# Shaping a nanobody against a GntR-family regulator

The target was a GntR-family transcriptional regulator from Methanomicrobiales, and the sequence used may represent one domain of it.

Target sequence: MKAYEHHEMLDAAIRLILEEGRITISVTGEEVSISLPRTRRLAEHLGIPHYYVLPHFAAMEKDGLIRRAERVGISTTSKGTDAIVSIIDQRYAGIFSERFPKKIIDLLREPPR

Starting nanobody (VHH) sequence: QVQLQESGGGLVQPGGSLRLSCAASGFTIGFHTMSWVRQAPGEGREWVSSITGRAGNIYYADSVKGRFTIARDNVKNTLYLLMDSLKSDDTAVYYCARENHFKPEYDSWGQGTQVTVSS

Backbone model:
């Protein structure tokens, strides 16, 4: 049984977004939020039982990185978006910009003033 | 290599102004909560001000509200602290710090810049 750190779980979510070539971004006022892959899909990607993913999502929610959104599922808070963008910038910048339109890149990389 | 470098400190008279700068390298400051923290001689570190990542929410300690302004320039990757109406109580070493995304702690610090308010 492997324990996952928050950054490892988010890194896996990013890799799955890149593999599927789809990202859903919600803008509400000034908040930018990223929809995370479904927990069953993420468990499949990681090669672990779905039951093991759920406590990590609960911990990320408790630590203010993600929240549940009715009918959308799980998405990032502003803090979670910052963490994901930081990981993308450090590890996946080239691939991310090849896979997604400039408009998406601009939304994710341009911080508010 | 994550680095933070403060500058702009100095000797100033009460009522004076200073602008502190913190140049960041190895990461993008606009995606992190960044803070100014100060330490007066013989005292612990005191949080002064923070600006959050993309949301850009700004917070101040009560002791500096209305006198200090935190700002950032994402093109220069630099954090600022504009200090007005300085008092002797503001004398301290001022540090720039980066908050960890995942734990309630700072994971990178500059070496600090001295601010001395004296007549």
């Amino acid at each position: 049984m492997k324990a996952y750190e928050h950054h490892e779980m988010l890194d896996a979510a990013i890799r799955l977004i890149l593999e599927e070539g789809r990202i859903t971004i919600s803008v509400t006022g000034e908040e930018v939020s990223i929809s995370l892959p479904r927990t069953r899909r993420l468990a499949e990607h990681l090669g672990i039982p779905h039951y093991y993913v759920l406590p990590h999502f609960a911990a990320m929610e408790k630590d203010g990185l993600i929240r549940r959104a009715e009918r959308v599922g799980i998405s990032t808070t502003s803090k979670g978006t910052d963490a994901i963008v930081s990981i993308i910038d450090q590890r996946y910048a080239g691939i991310f910009s090849e896979r997604f339109p400039k408009k998406i890149i601009d939304l994710l990389r341009e911080p508010p003033r | 290599q994550v680095q933070l470098q403060e500058s702009g400190g100095g000797l100033v008279q009460p009522g004076g102004s200073l602008r502190l700068s913190c140049a960041a390298s190895g990461f993008t400051i606009g995606f992190h909560t960044m803070s100014w923290v100060r330490q007066a001689p013989g005292e612990g570190r005191e949080w002064v001000s923070s600006i959050t990542g993309r949301a850009g929410n700004i917070y101040y300690a009560d002791s500096v509200k209305g006198r200090f302004t935190i700002a950032r320039d994402n093109v220069k990757n630099t954090l600022y602290l504009l200090m007005d109406s300085l008092k002797s109580d503001d004398t301290a070493v001022y540090y720039c710090a980066r908050e960890n995304h995942f734990k309630p702690e700072y994971d990178s610090w500059g070496q600090g810049t001295q601010v001395t308010v004296s007549s």

The site was mostly helical, taking in target His6, His7 and Leu10, the stretch from Ser78 to Gln90, and the C-terminal residues around Pro111. The binder initially met it with Phe31 and His32 of CDR1, Arg54 of CDR2, His101 and Phe102 of CDR3, and framework Asn74. Numbering is sequential along each chain and follows no antibody scheme.

Every structure here was computed, and each effect on binding was a judgment of the modelled interface rather than a measurement.

## Candidate 1: p.His32Ser

The substitution p.His32Ser made little difference to predicted complex formation. In CDR1, His32 had hydrogen-bonded to target Ser86, whereas the shorter serine found no lasting partner. Binder Phe102 also traded target Leu65 for Ile87. The hydrogen bond seemed dispensable, but the starting design remained the current lead.

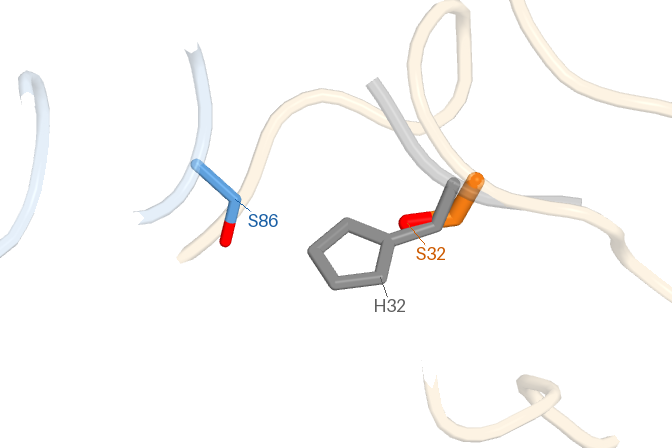
The substitution p.His32Ser beside target Ser86, with the old side chain gray, the new one orange and the target blue. Each close-up shows one of several predicted models, with close polar atoms joined by dashes; the text goes by what most predictions agree on, which may be fewer bonds.

## Candidate 2: p.Arg54Leu

According to the prediction, p.Arg54Leu probably impaired binding. This CDR2 arginine had rested against target Asp82, Leu108 and Pro112, made a backbone hydrogen bond to Asp82, and hydrogen-bonded to the target backbone at Leu107, Leu108 and Glu110. The variant could not be placed reliably, perhaps because leucine's side chain is shorter and donates no hydrogen bonds.

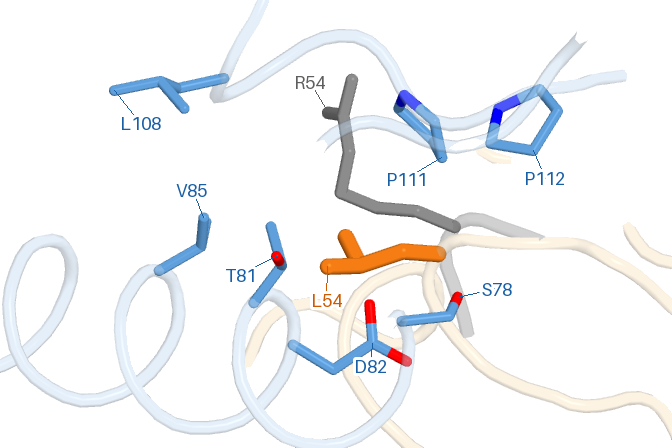
The p.Arg54Leu variant laid onto the earlier pose, near target Asp82, Leu108 and Pro112.

## Candidate 3: p.His101Tyr

As for p.His101Tyr, the binder ended up with weaker predicted binding. His101 in CDR3 had lain against target Asp82, Ala83 and Ser86, and with tyrosine no convincing complex emerged. The larger ring may have been hard to accommodate against this helix.

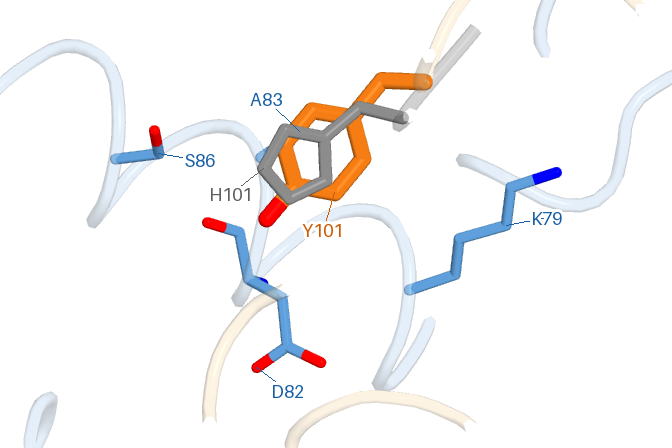
The substitution p.His101Tyr with target Lys79, Asp82, Ala83 and Ser86.

## Candidate 4: p.Phe102Arg

For p.Phe102Arg, the computed consequence for complex formation was a loss. Phe102 in CDR3 had nestled among target His6, His7, Leu10, Leu65 and Ala83. Arginine left the binder's position uncertain, suggesting that this patch of rings and nonpolar side chains was a poor home for a flexible, charged group.

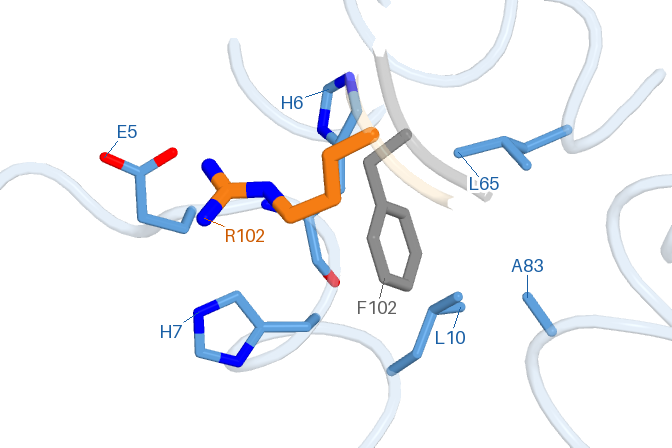
The p.Phe102Arg variant overlaid on the earlier pose, near target His6, His7, Leu10, Leu65 and Ala83.

## Candidate 5: p.Gly53Arg

The substitution p.Gly53Arg was expected to impair binding. Gly53 in CDR2 had only grazed target Asp82 and Pro112, and the variant had no dependable bound arrangement. Despite the nearby acid, there may have been too little room for arginine, or the loop may have needed glycine's backbone freedom.

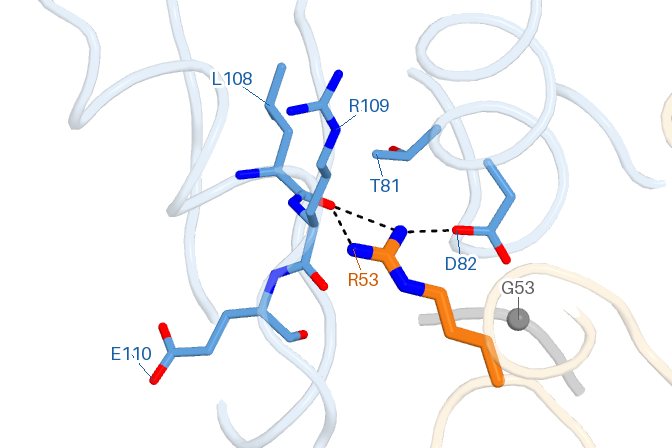
The substitution p.Gly53Arg with target Thr81, Asp82 and Leu108 to Glu110.

## Candidate 6: p.Glu105Gly

With p.Glu105Gly, the binder ended up binding better in the prediction. Neither residue at this CDR3 position kept a stable target contact, and binder Phe102 lost its packing against target Leu65, so the contacts did not explain the gain. Removing a charge or loosening the loop might have helped indirectly. This candidate became the current lead.

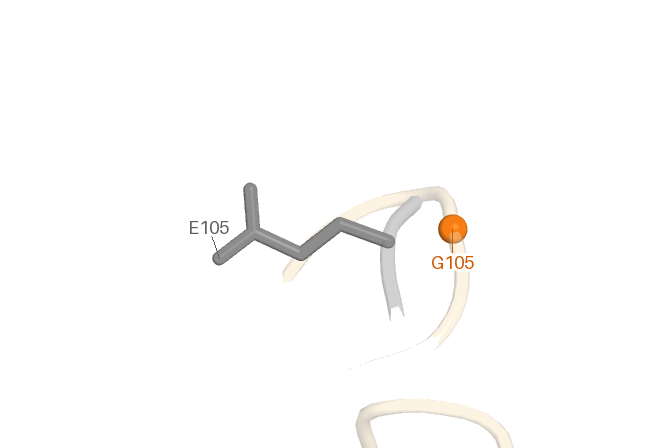
The substitution p.Glu105Gly, with no target residue close enough to draw.

## Candidate 7: p.Arg54Glu

The predicted consequence of p.Arg54Glu for complex formation was a large loss. In the current lead, Arg54 still hydrogen-bonded to target Asp82 and the backbone of Leu107, Leu108 and Glu110. Glutamate gave no trustworthy complex, plausibly because it brought negative charge toward an aspartate and backbone carbonyl oxygens.

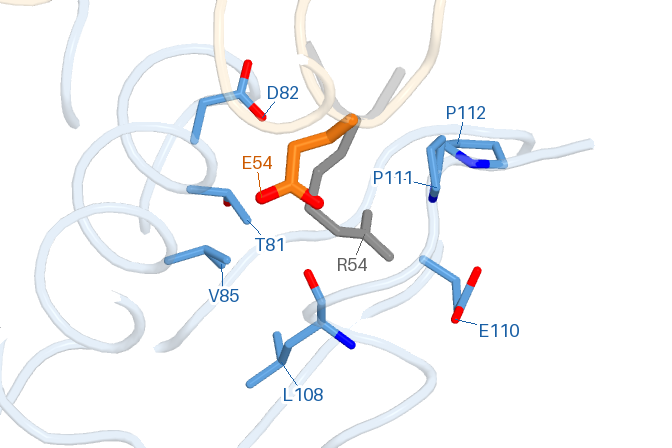
The p.Arg54Glu variant laid onto the earlier pose, near target Asp82, Leu108 and Glu110.

## Candidate 8: p.Arg54Lys

As modelled, p.Arg54Lys probably impaired binding severely. Lysine kept the positive charge near target Asp82, yet the binder found no well-defined position. Charge alone thus appeared insufficient: arginine's flat guanidinium group can spread hydrogen bonds across a stretch of target backbone in a way that lysine's amine cannot readily copy.

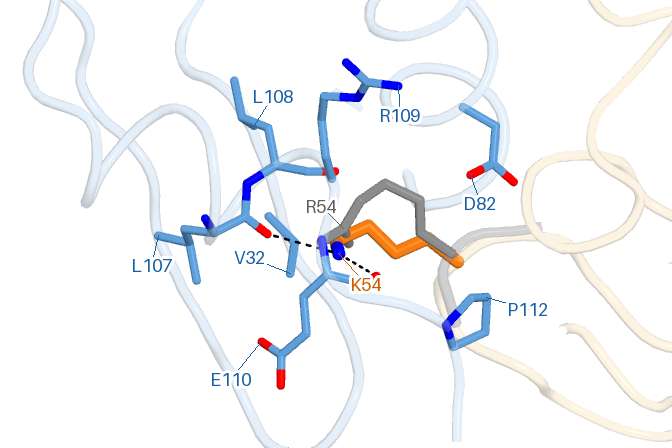
The substitution p.Arg54Lys with target Asp82 and Leu107 to Glu110.

## Candidate 9: p.Phe102Met

As for p.Phe102Met, predicted binding ended up far worse. The current lead's Phe102 sat against target His6, His7 and Ala83, while the methionine variant could not be positioned with any certainty. Since methionine is also hydrophobic, the ring's flat, rigid shape probably mattered beside the histidines.

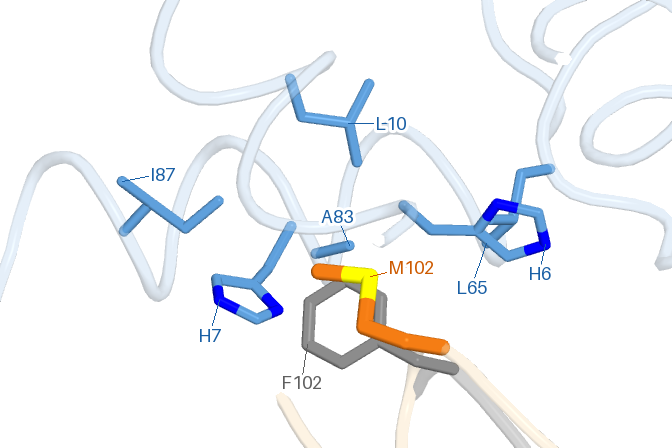
The substitution p.Phe102Met with target His6, His7, Leu10 and Ala83.

## Candidate 10: p.Gly30Ser

For p.Gly30Ser, the computed effect on complex formation was a large gain. Neither glycine nor serine at this CDR1 position engaged the target steadily. However, neighbouring Phe31 gained packing against target Ser86, and binder Arg54 met target Pro111 while losing its hydrogen bonds to the Leu107 and Glu110 backbone. Serine restricts a backbone more than glycine does and may have steadied CDR1, though the contacts alone did not establish this. The candidate became the current lead, retaining p.Glu105Gly.

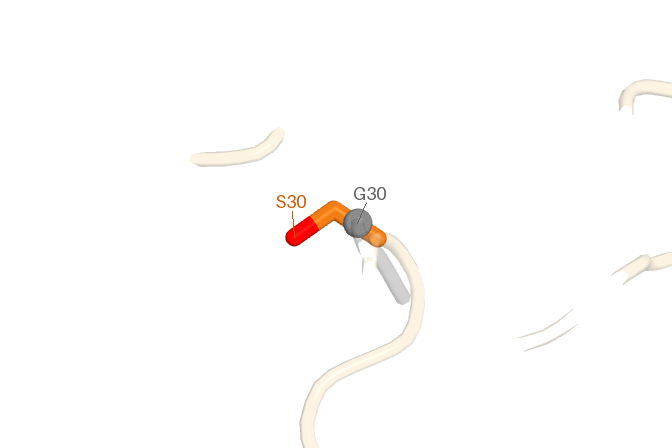
The substitution p.Gly30Ser, with no target residue near enough to show.

## Candidate 11: p.Ala55Ile

The substitution p.Ala55Ile was predicted to improve binding. Ala55 in CDR2 had merely brushed target Ser78 and Arg113, whereas Ile55 made a backbone hydrogen bond to Arg113. Binder Arg54 gave up its packing and hydrogen bond with target Leu108 and settled against Thr81 and Arg109. Because isoleucine's side chain cannot hydrogen-bond, its branched bulk presumably helped by adjusting how the loop sat. This became the current lead, with p.Gly30Ser and p.Glu105Gly carried forward.

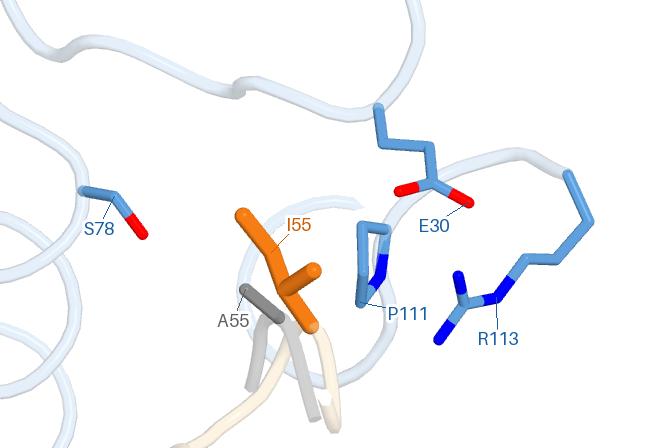
The substitution p.Ala55Ile with target Glu30, Ser78, Pro111 and Arg113.

## Candidate 12: p.Asn57Lys

With p.Asn57Lys, the binder was computed to bind about as well as before. Neither side chain at this CDR2 position held a persistent target contact, so the added charge apparently gained nothing from nearby target Glu30. The substitution was not kept.

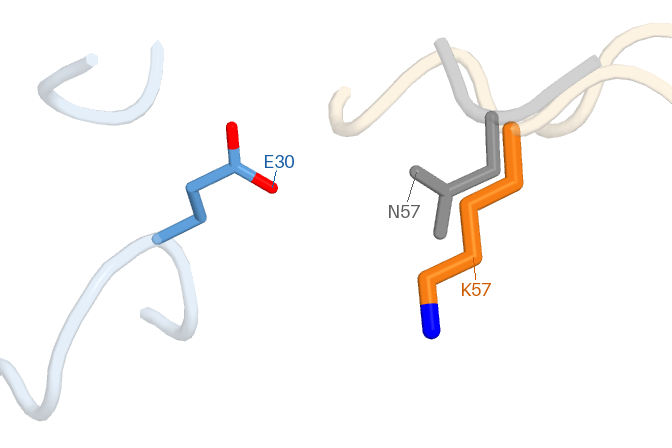
The substitution p.Asn57Lys with target Glu30.

## Candidate 13: p.Gly53Leu

The modelled consequence of p.Gly53Leu for complex formation was a large loss. Binder Gly53 had only skimmed target Asp82, and leucine left the binding mode unresolved. Both a charged and a nonpolar replacement had now fared poorly, pointing to size or backbone geometry as the likely constraint.

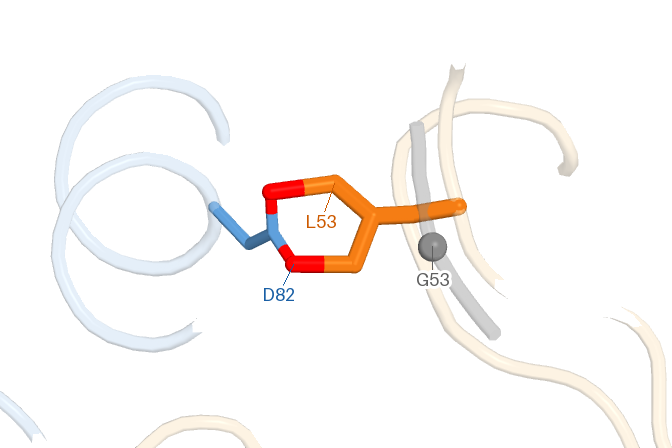
The substitution p.Gly53Leu with target Asp82.

## Candidate 14: p.Phe31Arg

By prediction, p.Phe31Arg probably weakened binding greatly. Phe31 in CDR1 had covered target Val85, Ser86, Asp89 and Arg109, and no credible complex was obtained with arginine. Any attraction to Asp89 may have been outweighed by lost ring packing or repulsion from Arg109.

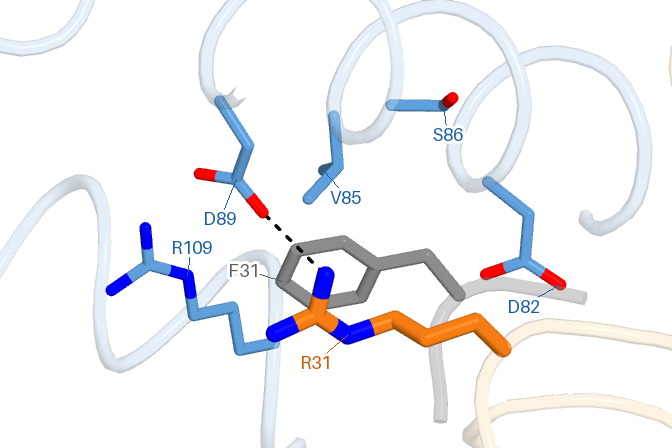
The substitution p.Phe31Arg with target Val85, Ser86, Asp89 and Arg109.

## Candidate 15: p.Arg54Asn

As for p.Arg54Asn, the binder ended up with much poorer expected binding. Arg54 now lay along target Thr81 and Arg109 and formed both a backbone hydrogen bond and a salt bridge with Asp82. The variant's placement was unreliable. Asparagine can hydrogen-bond, but it is short and neutral, which probably cost both packing and charge pairing.

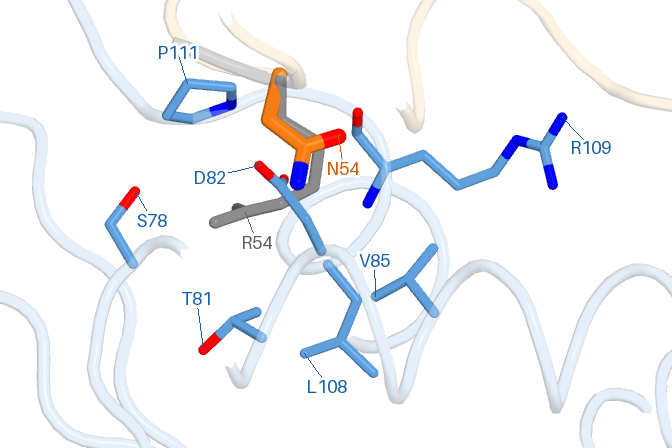
The p.Arg54Asn variant overlaid on the earlier pose, near target Thr81, Asp82 and Arg109.

## Candidate 16: p.Arg54Leu

Made this time in the current lead, p.Arg54Leu brought a large predicted loss in complex formation. Again no clear bound arrangement emerged. Although binder Arg54 now packed against target Thr81 and Arg109, hydrophobic bulk seemed no substitute for its reach and its salt bridge to Asp82.

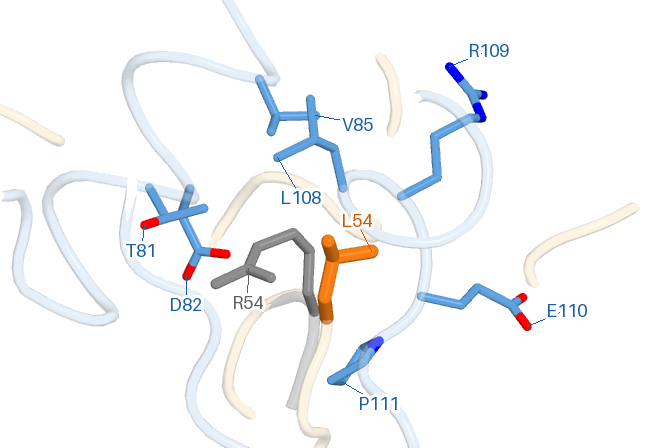
The p.Arg54Leu variant laid onto the earlier pose, near target Thr81, Asp82, Val85 and Arg109.

## Candidate 17: p.Phe102Asn

The substitution p.Phe102Asn was computed to impair binding sharply. It removed the CDR3 ring that rested on target His6, His7 and Ala83, leaving the binder's orientation in doubt. A small polar amide probably could not cover that surface, consistent with the preference for a ring suggested by arginine and methionine.

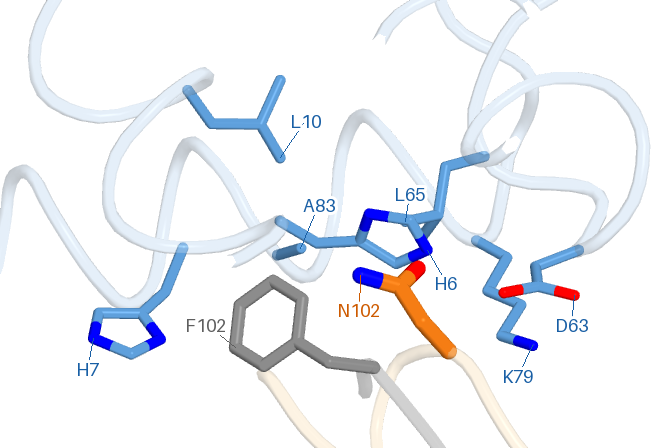
The p.Phe102Asn variant overlaid on the earlier pose, near target His6, His7 and Ala83.

## The resulting design

The best design overall was candidate 11, combining p.Gly30Ser, p.Ala55Ile and p.Glu105Gly. Its predicted binding was far better than that of the starting nanobody, and its interface was modelled with confidence.

Final sequence: QVQLQESGGGLVQPGGSLRLSCAASGFTISFHTMSWVRQAPGEGREWVSSITGRIGNIYYADSVKGRFTIARDNVKNTLYLLMDSLKSDDTAVYYCARENHFKPGYDSWGQGTQVTVSS

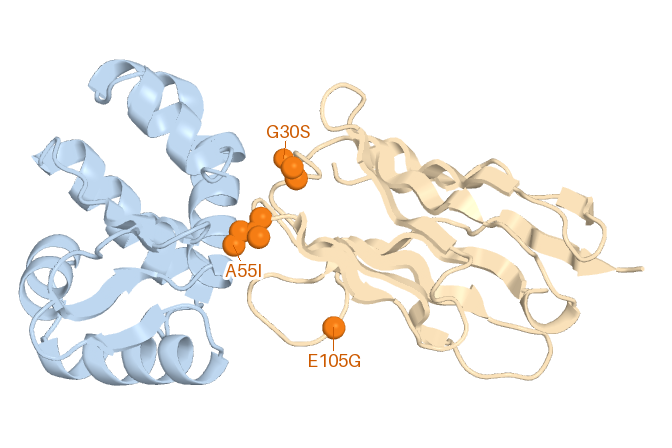
The final complex, with the target pale blue, the binder pale orange and the side chains that differ from the start as orange spheres.

## What this target wants from a binder

The predictions favored an interface carried by binder Phe31, Arg54, His101 and Phe102. Position 54 called for arginine, whose reach and guanidinium group appeared to suit target Asp82 and its surroundings. Phenylalanine was preferred at 102, against target His6, His7 and Ala83, and at 31, against target Val85, Ser86, Asp89 and Arg109, although only arginine was compared there. Binder Thr28 and His32 added hydrogen bonds to target Asp89 and Ser86 respectively, but the former went untested and the latter seemed dispensable in the starting design.

Around this core, the predictions favored serine at 30, isoleucine at 55 and glycine at 105, all positions that began with little or no target contact. They argued against bulky residues at 53, tyrosine at 101, arginine at 31, nonaromatic side chains at 102, and every tested replacement of Arg54, even lysine.